# Shaping a minibinder for LptC

LptC is a periplasmic component of the bacterial machinery that exports lipopolysaccharide. The site considered here is a stretch of beta strands offering exposed backbone, hydrophobic side chains and several aspartates.

Target sequence: MLLSLIPLGGCGNPDAVSLASSDLQEIDADNVIFGMVSFITANGIREGHVQADTAYLFVDSAKAELHQMRILFFNEDGSQRATVTGTSGEWDQTTDRMTAWGDVLLIVHSDQRRIETQELNYDPEAERIWSDSATVQTMVDGSITRGSAFESDMEFRNVRIASIRGAISR

Starting 72-residue binder: MAGVFIAVDGNVTVYYRGKRLYFKVKSPEELLDFLEKNDFIERRIEGDNGVMLTVKEEAFEEIMKKIRKLDQ

Predicted structure:
Amino acid sequence: MLLSLIPLGGCGNPDAVSLASSDLQEIDADNVIFGMVSFITANGIREGHVQADTAYLFVDSAKAELHQMRILFFNEDGSQRATVTGTSGEWDQTTDRMTAWGDVLLIVHSDQRRIETQELNYDPEAERIWSDSATVQTMVDGSITRGSAFESDMEFRNVRIASIRGAISR
Amino acid sequence: MAGVFIAVDGNVTVYYRGKRLYFKVKSPEELLDFLEKNDFIERRIEGDNGVMLTVKEEAFEEIMKKIRKLDQ
Repeated sequence: MLLSLIPLGGCGNPDAVSLASSDLQEIDADNVIFGMVSFITANGIREGHVQADTAYLFVDSAKAELHQMRILFFNEDGSQRATVTGTSGEWDQTTDRMTAWGDVLLIVHSDQRRIETQELNYDPEAERIWSDSATVQTMVDGSITRGSAFESDMEFRNVRIASIRGAISR
Repeated sequence: MAGVFIAVDGNVTVYYRGKRLYFKVKSPEELLDFLEKNDFIERRIEGDNGVMLTVKEEAFEEIMKKIRKLDQ
């Protein structure tokens, strides 16, 4: 909406110098993107999408702060592998590490299991997705597993929920 | 690291080494096509208000020449 309000004052010096004031310009948000969509690539292969209702971009630190974050992971055939949602998140564009937090829901589409937590981390280099927060897994058959942490590989073949015993229903 | 934001209305912001440069281009589509055609884009973030691009720093001078050609 503010596109027409960006001043077109020539490419002169006057405002650029004032923006260099350290106390007012320390890594401020360089841009705001609405309805954000970007691709996730691992090892040269497009692995999915990251989306947000609003993204605040910090160019010098290569970071994005995301609101209503959604991460969609895909199989090589284009089918859905997993979906992560959270009320907010952060994307480190240097490493492509991402963190989602606030009512985080991970759906693993192969078996439709639901994993709920308050913070979830994705590291493409380590090929890991995990949480160090209280985690609840609900299987399609209704069984529930609770733990203090969660971790998995990106194929969701080795899903572990830590510190849980006897909480599984049927 | 070098960044280029191309707004839907043709306003362009260039981010380079802590500086911001502002342009109004005649054709934002032509600028984007140029960057894609030359494989200058390292990262692309699309949004309703524009597209934010991380571009190859070694291509910065060539990119600036194109932007200035399109500048209104």

Initially, the binder's fourth strand and following loop hydrogen-bond along the target between Val32 and Ser38. Every structure and outcome here comes from computation, not experiment. Replacements are always in the binder, and each round is compared with the parent sequence, the best design so far.

## 1. Arg43Gln/Asp48Pro

If Arg43Gln/Asp48Pro is applied, predicted binding falls sharply. No reliable pose emerges. Binder Arg43 normally forms a salt bridge with target Asp96, which neutral glutamine cannot reproduce. Proline may also disturb position 48's backbone hydrogen bond to target Phe34.

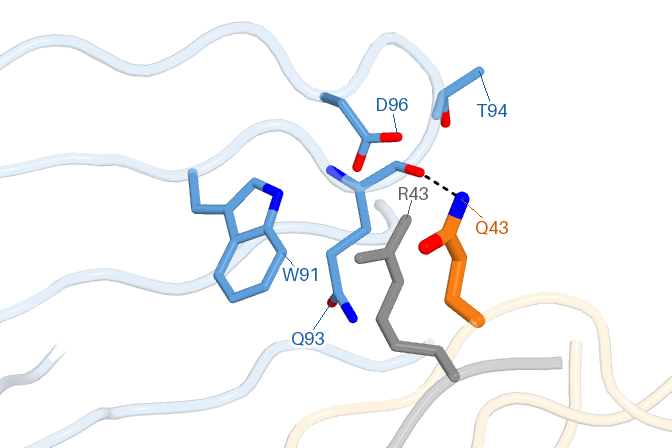
Arg43Gln with target Trp91, Gln93 and Asp96, showing the old side chain in gray, the new in orange and target residues in blue. In every panel, a dashed line is a polar contact in that particular model; the description keeps to bonds found in a majority of the models.

## 2. Glu36Gln/Asp48Tyr

Following Glu36Gln/Asp48Tyr, the complex shows improved predicted binding. Binder Tyr48 keeps the backbone bond and packing with target Phe34 and also reaches target Gly35, plausibly because its ring covers more surface. Binder Arg20 gains a salt bridge to target Asp60. Position 36 makes no lasting contact, though its contribution cannot be separated. Both replacements carry forward.

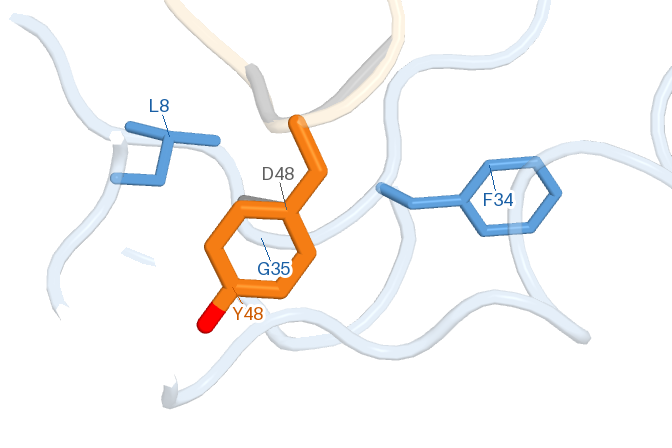
Asp48Tyr with target Leu8, Phe34 and Gly35, the old binder overlaid on the new pose.

## 3. Arg20Glu/Arg44Lys/Glu46Asp

The Arg20Glu/Arg44Lys/Glu46Asp variant is predicted to bind far worse than the parent sequence. Its placement is uncertain. Binder Arg20 normally bridges target Asp30 and Asp60, so charge repulsion is a likely cause. The other replacements are conservative, but alter residues whose backbones bond to target Ser38 and Val37.

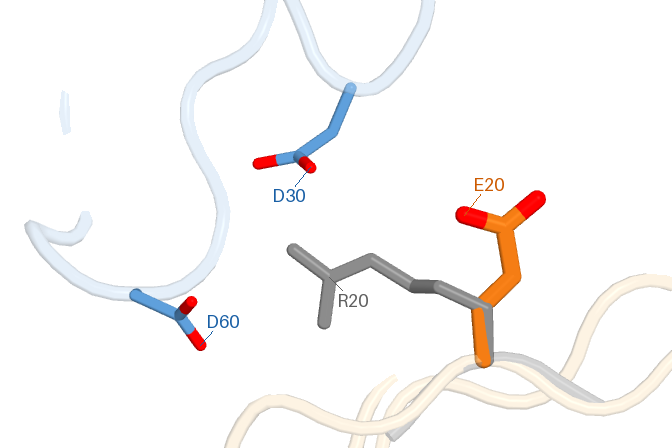
Arg20Glu with target Asp30 and Asp60, overlaid on the earlier pose.

## 4. Phe5Tyr/Val8Pro/Gly18Tyr

Modelled binding after Phe5Tyr/Val8Pro/Gly18Tyr improves. Binder Tyr5 rests against target Asn31 and Ile33, just as phenylalanine does. Binder Pro8 adds a contact with target Pro7, and Tyr18 lies against target Asp60, which glycine only grazes. Broader loop packing may explain the gain, and all three join the parent sequence.

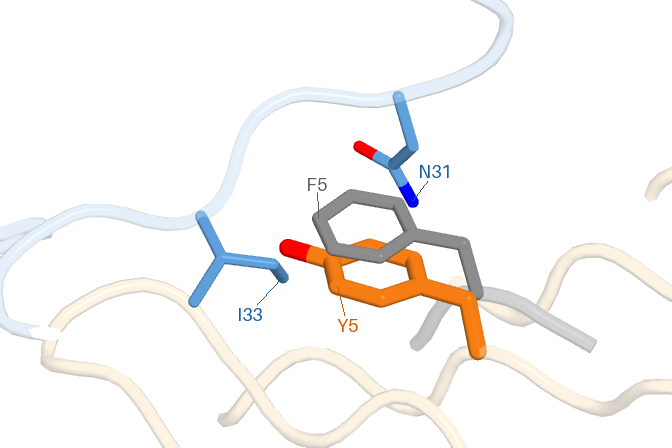
Phe5Tyr with target Asn31 and Ile33.

## 5. Arg44Ala/Met52Phe/Thr54Ile

The thing to know about Arg44Ala/Met52Phe/Thr54Ile is that it leaves predicted binding about the same. Binder Ala44 keeps the backbone bond to target Ser38 and meets Leu3 there, while Phe52 extends methionine's reach from target Leu57 to Val59. Binder Ile54 only brushes target Gln93. Binder Ile45 loses target Trp91, perhaps offsetting the gains. The parent sequence stays.

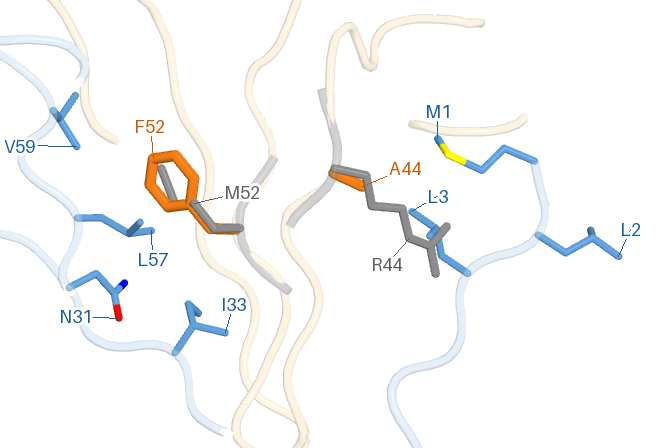
Arg44Ala/Met52Phe with target Leu3, Leu57 and Val59.

## 6. Asn11Arg/Arg44Ala/Thr54Ile

If Asn11Arg/Arg44Ala/Thr54Ile is applied, binding is expected to go down. Binder positions 11 and 54 make no stable contact before or after, and Ala44 retains its backbone bond. However, the binder shifts, losing Arg43's packing with target Gln93 and Ile45's with target Trp91. The contacts do not explain the shift.

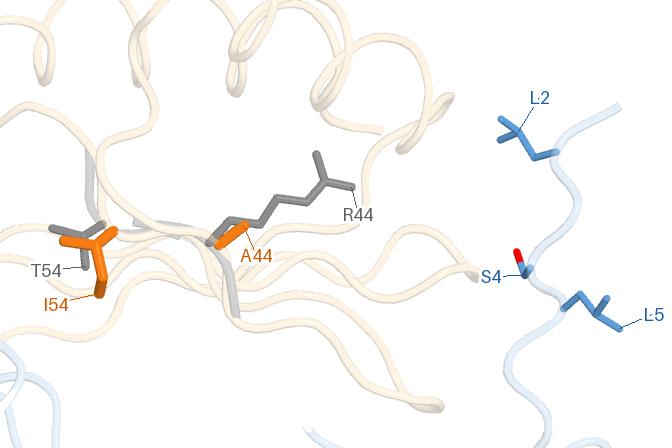
Arg44Ala/Thr54Ile with target Leu2, Ser4 and Leu5.

## 7. Arg44Ala/Ile45Phe/Met52Phe

Following Arg44Ala/Ile45Phe/Met52Phe, computed binding is essentially unchanged. Binder Phe45 trades target Ile33 for Ser38 and Gln93, while binder Phe52 spreads onto target Asn31, Ile33 and Val59. Binder Ala44 again meets target Leu3. Meanwhile, binder Arg43 loses its hold on target Gln93, possibly cancelling the added packing. Nothing carries forward.

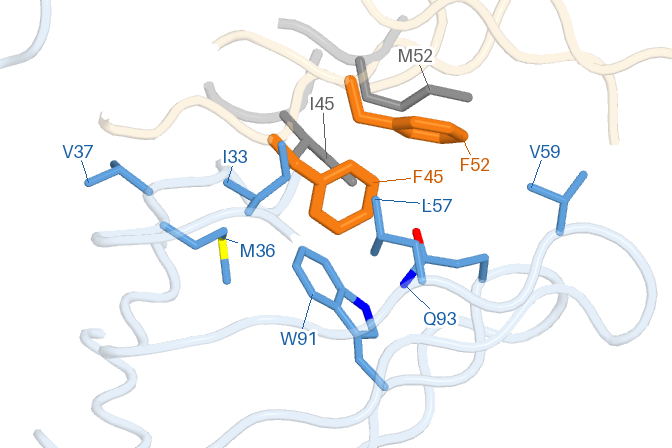
Ile45Phe/Met52Phe with target Ile33, Met36, Leu57 and Trp91.

## 8. Pro8Met/Tyr15Trp/Ile45Val

The Pro8Met/Tyr15Trp/Ile45Val variant is a far worse predicted binder than the parent sequence. In a shifted pose, the binder's shorter Val45 loses target Ile33 and Leu57, and Met8 leaves target Pro7. Binder Trp15 touches target Asn31 without tyrosine's hydrogen bond. Any of these losses could contribute.

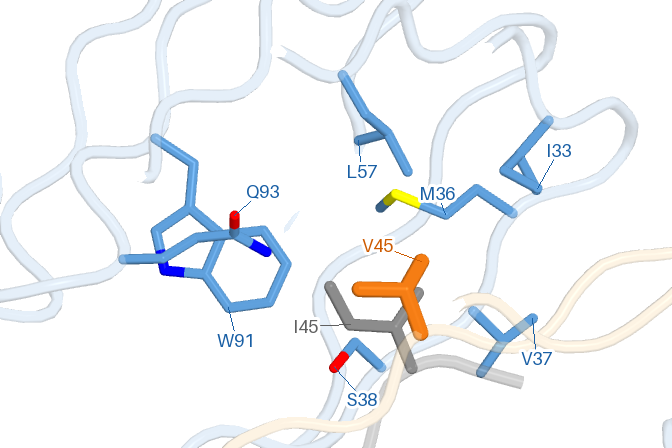
Ile45Val with target Ile33, Met36, Leu57 and Trp91.

## 9. Met52Phe/Thr54Ile

Predicted binding after Met52Phe/Thr54Ile stays roughly level. Binder Phe52 adds target Val59 and binder Ile54 meets target Gln93, but Ile45 again loses target Trp91. The resemblance to round 5 suggests that binder Arg44's side chain matters little, consistent with its bonding through backbone. The parent sequence is retained.

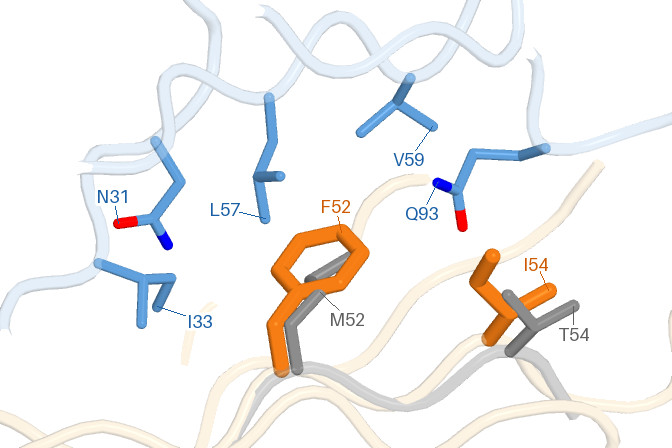
Met52Phe/Thr54Ile with target Leu57, Val59 and Gln93.

## 10. Tyr5His/Glu46Trp/Asn49Asp

The main point about Tyr5His/Glu46Trp/Asn49Asp is that it greatly weakens the modelled interaction. No dependable pose remains. Binder Asn49 normally hydrogen-bonds to the backbone of target Val32 and Phe34, and aspartate lacks its donor group. Bulky tryptophan could also disturb pairing with target Val37, and histidine offers target Ile33 less hydrophobic surface.

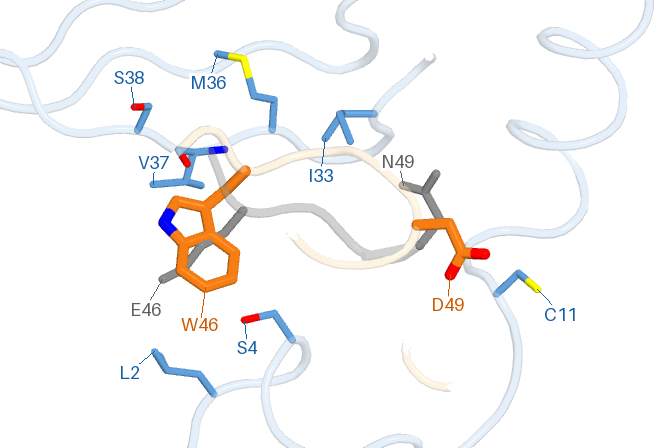
Glu46Trp/Asn49Asp with target Ile33, Met36 and Val37, overlaid on the earlier pose.

## 11. Ala2Lys/Ile45Phe

If Ala2Lys/Ile45Phe is applied, predicted binding goes down. Binder position 2 stays off the interface. Phe45 again exchanges target Ile33 for Ser38 and Gln93, while binder Arg43 loses its packing and bond to that glutamine's backbone, despite gaining another hydrogen bond to it. The larger ring may crowd the arginine.

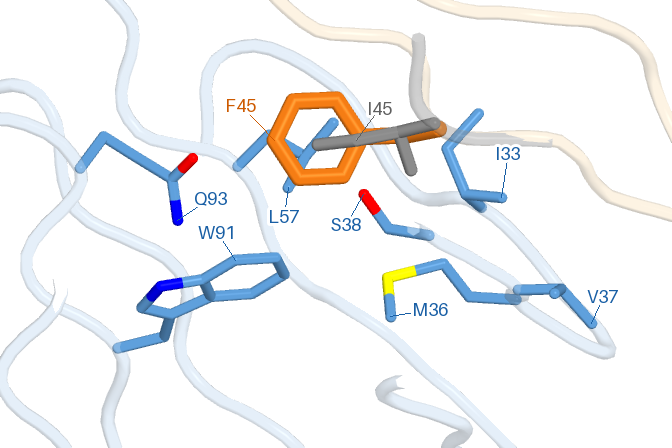
Ile45Phe with target Ile33, Ser38, Trp91 and Gln93.

## 12. Pro8Ile/Arg43Lys/Met52Arg

Following Pro8Ile/Arg43Lys/Met52Arg, predicted binding is severely impaired. The binder cannot be placed reliably. Lysine keeps the charge but lacks arginine's flat guanidinium group, which may suit target Trp91 and Asp96. Binder Arg52 would bring charge to hydrophobic target Leu57, and the proline touching target Pro7 is gone.

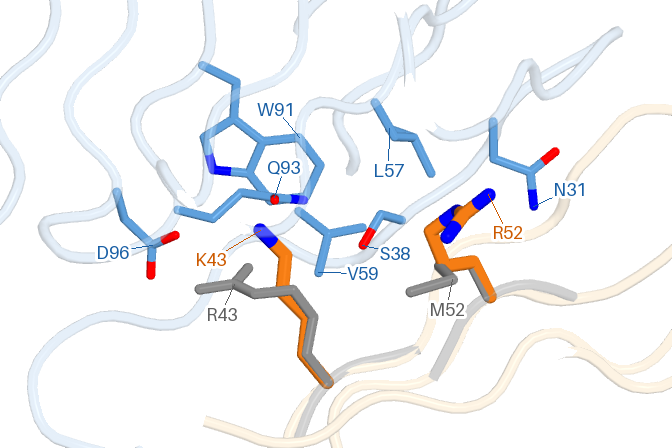
Arg43Lys/Met52Arg with target Leu57, Trp91 and Asp96, overlaid on the earlier pose.

## 13. Met1Trp/Arg43Asp/Met52Leu

The Met1Trp/Arg43Asp/Met52Leu variant is expected to bind far worse than the parent sequence. Without a trustworthy pose, repulsion between binder Asp43 and target Asp96 is only a plausible explanation. The other replacements alter a glancing contact with target Val59 and packing against target Leu57.

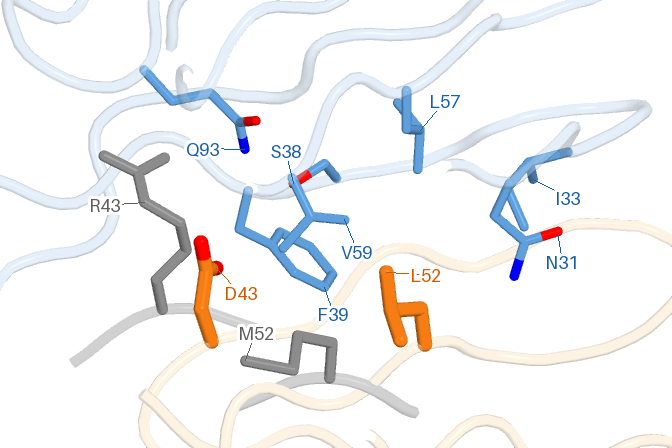
Arg43Asp/Met52Leu with target Ser38, Leu57 and Gln93.

## 14. Pro8Met/Glu29Leu/Ile45Thr

Computed binding after Pro8Met/Glu29Leu/Ile45Thr is greatly reduced. The pose moves, and binder Thr45 hydrogen-bonds to target Ser38 but loses target Ile33, Leu57 and Trp91. A small polar residue seems poorly suited to that greasy patch. Binder Met8 also loses target Pro7, while position 29 remains unengaged.

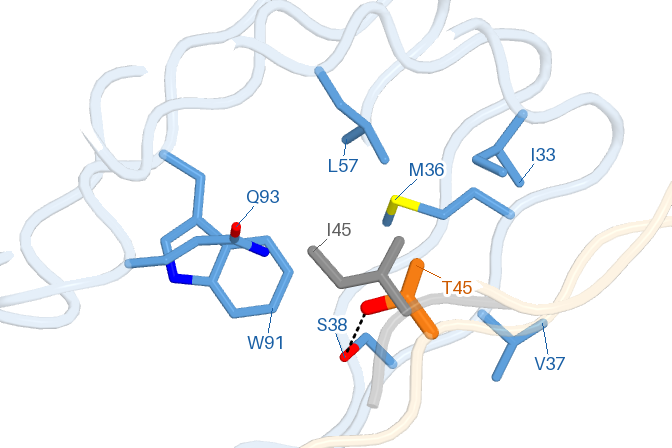
Ile45Thr with target Met36, Ser38, Leu57 and Trp91.

## 15. Ile45Phe/Lys65Arg

The thing to know about Ile45Phe/Lys65Arg is that it weakens the predicted interaction. Binder position 65 has no lasting contact either way, and Phe45 once more leaves target Ile33 and reaches target Gln93. As the binder shifts, its Arg43 loses the bond to target Gln93's backbone and its Arg20 releases target Asp60, again suggesting crowding.

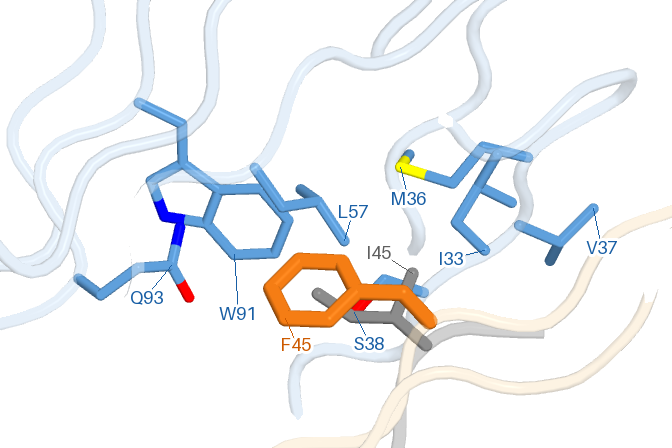
Ile45Phe with target Met36, Leu57, Trp91 and Gln93.

## 16. Glu29Leu/Arg43Tyr

If Glu29Leu/Arg43Tyr is applied, modelled binding drops steeply. Binder Tyr43 hydrogen-bonds to target Gln93 and Asp96, but the salt bridge and the packing with target Trp91 disappear. Since binder position 29 stays off the interface, losing arginine is the likelier cause.

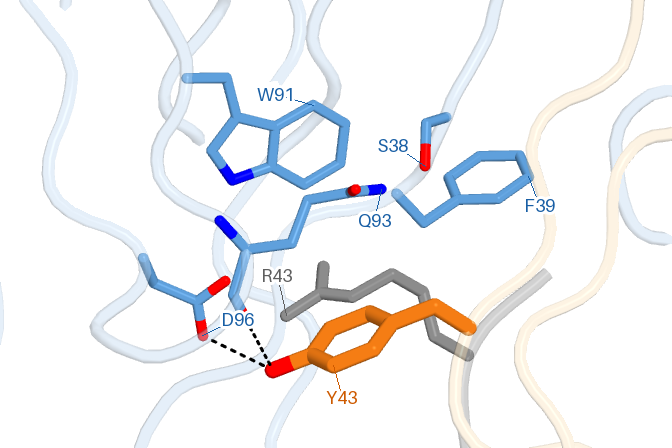
Arg43Tyr with target Trp91, Gln93 and Asp96.

## What LptC wants from a binder

The best design overall comes from round 4 and carries Phe5Tyr/Val8Pro/Gly18Tyr/Glu36Gln/Asp48Tyr. It is predicted to bind better than the start, with a confidently modelled interface.

Final sequence: MAGVYIAPDGNVTVYYRYKRLYFKVKSPEELLDFLQKNDFIERRIEGYNGVMLTVKEEAFEEIMKKIRKLDQ

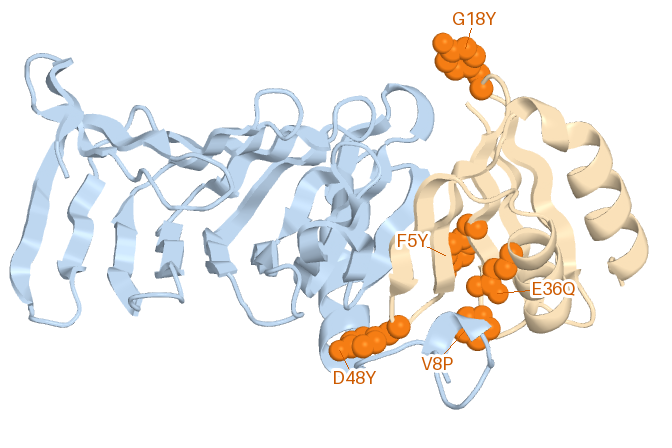
The final complex, with the target pale blue, the binder pale orange and side chains that differ from the start as orange spheres.

The predictions favor preserving the binder's backbone bonds at positions 44, 46 and 48, along with Asn49's bonds to target backbone. They favor binder Arg43 beside target Trp91 and Asp96, binder Arg20 between target Asp30 and Asp60, and a medium-sized hydrophobic Ile45 against target Ile33, Met36, Leu57 and Trp91. Binder position 52 accepts methionine or phenylalanine. Around these, tyrosines at 5, 15, 18 and 48 and proline at 8 supply packing.

The predictions argue against replacing either of those arginines, shrinking Ile45 or putting proline at 48, and phenylalanine at 45 at best breaks even. Because the replacements come in groups, these individual preferences remain inferences.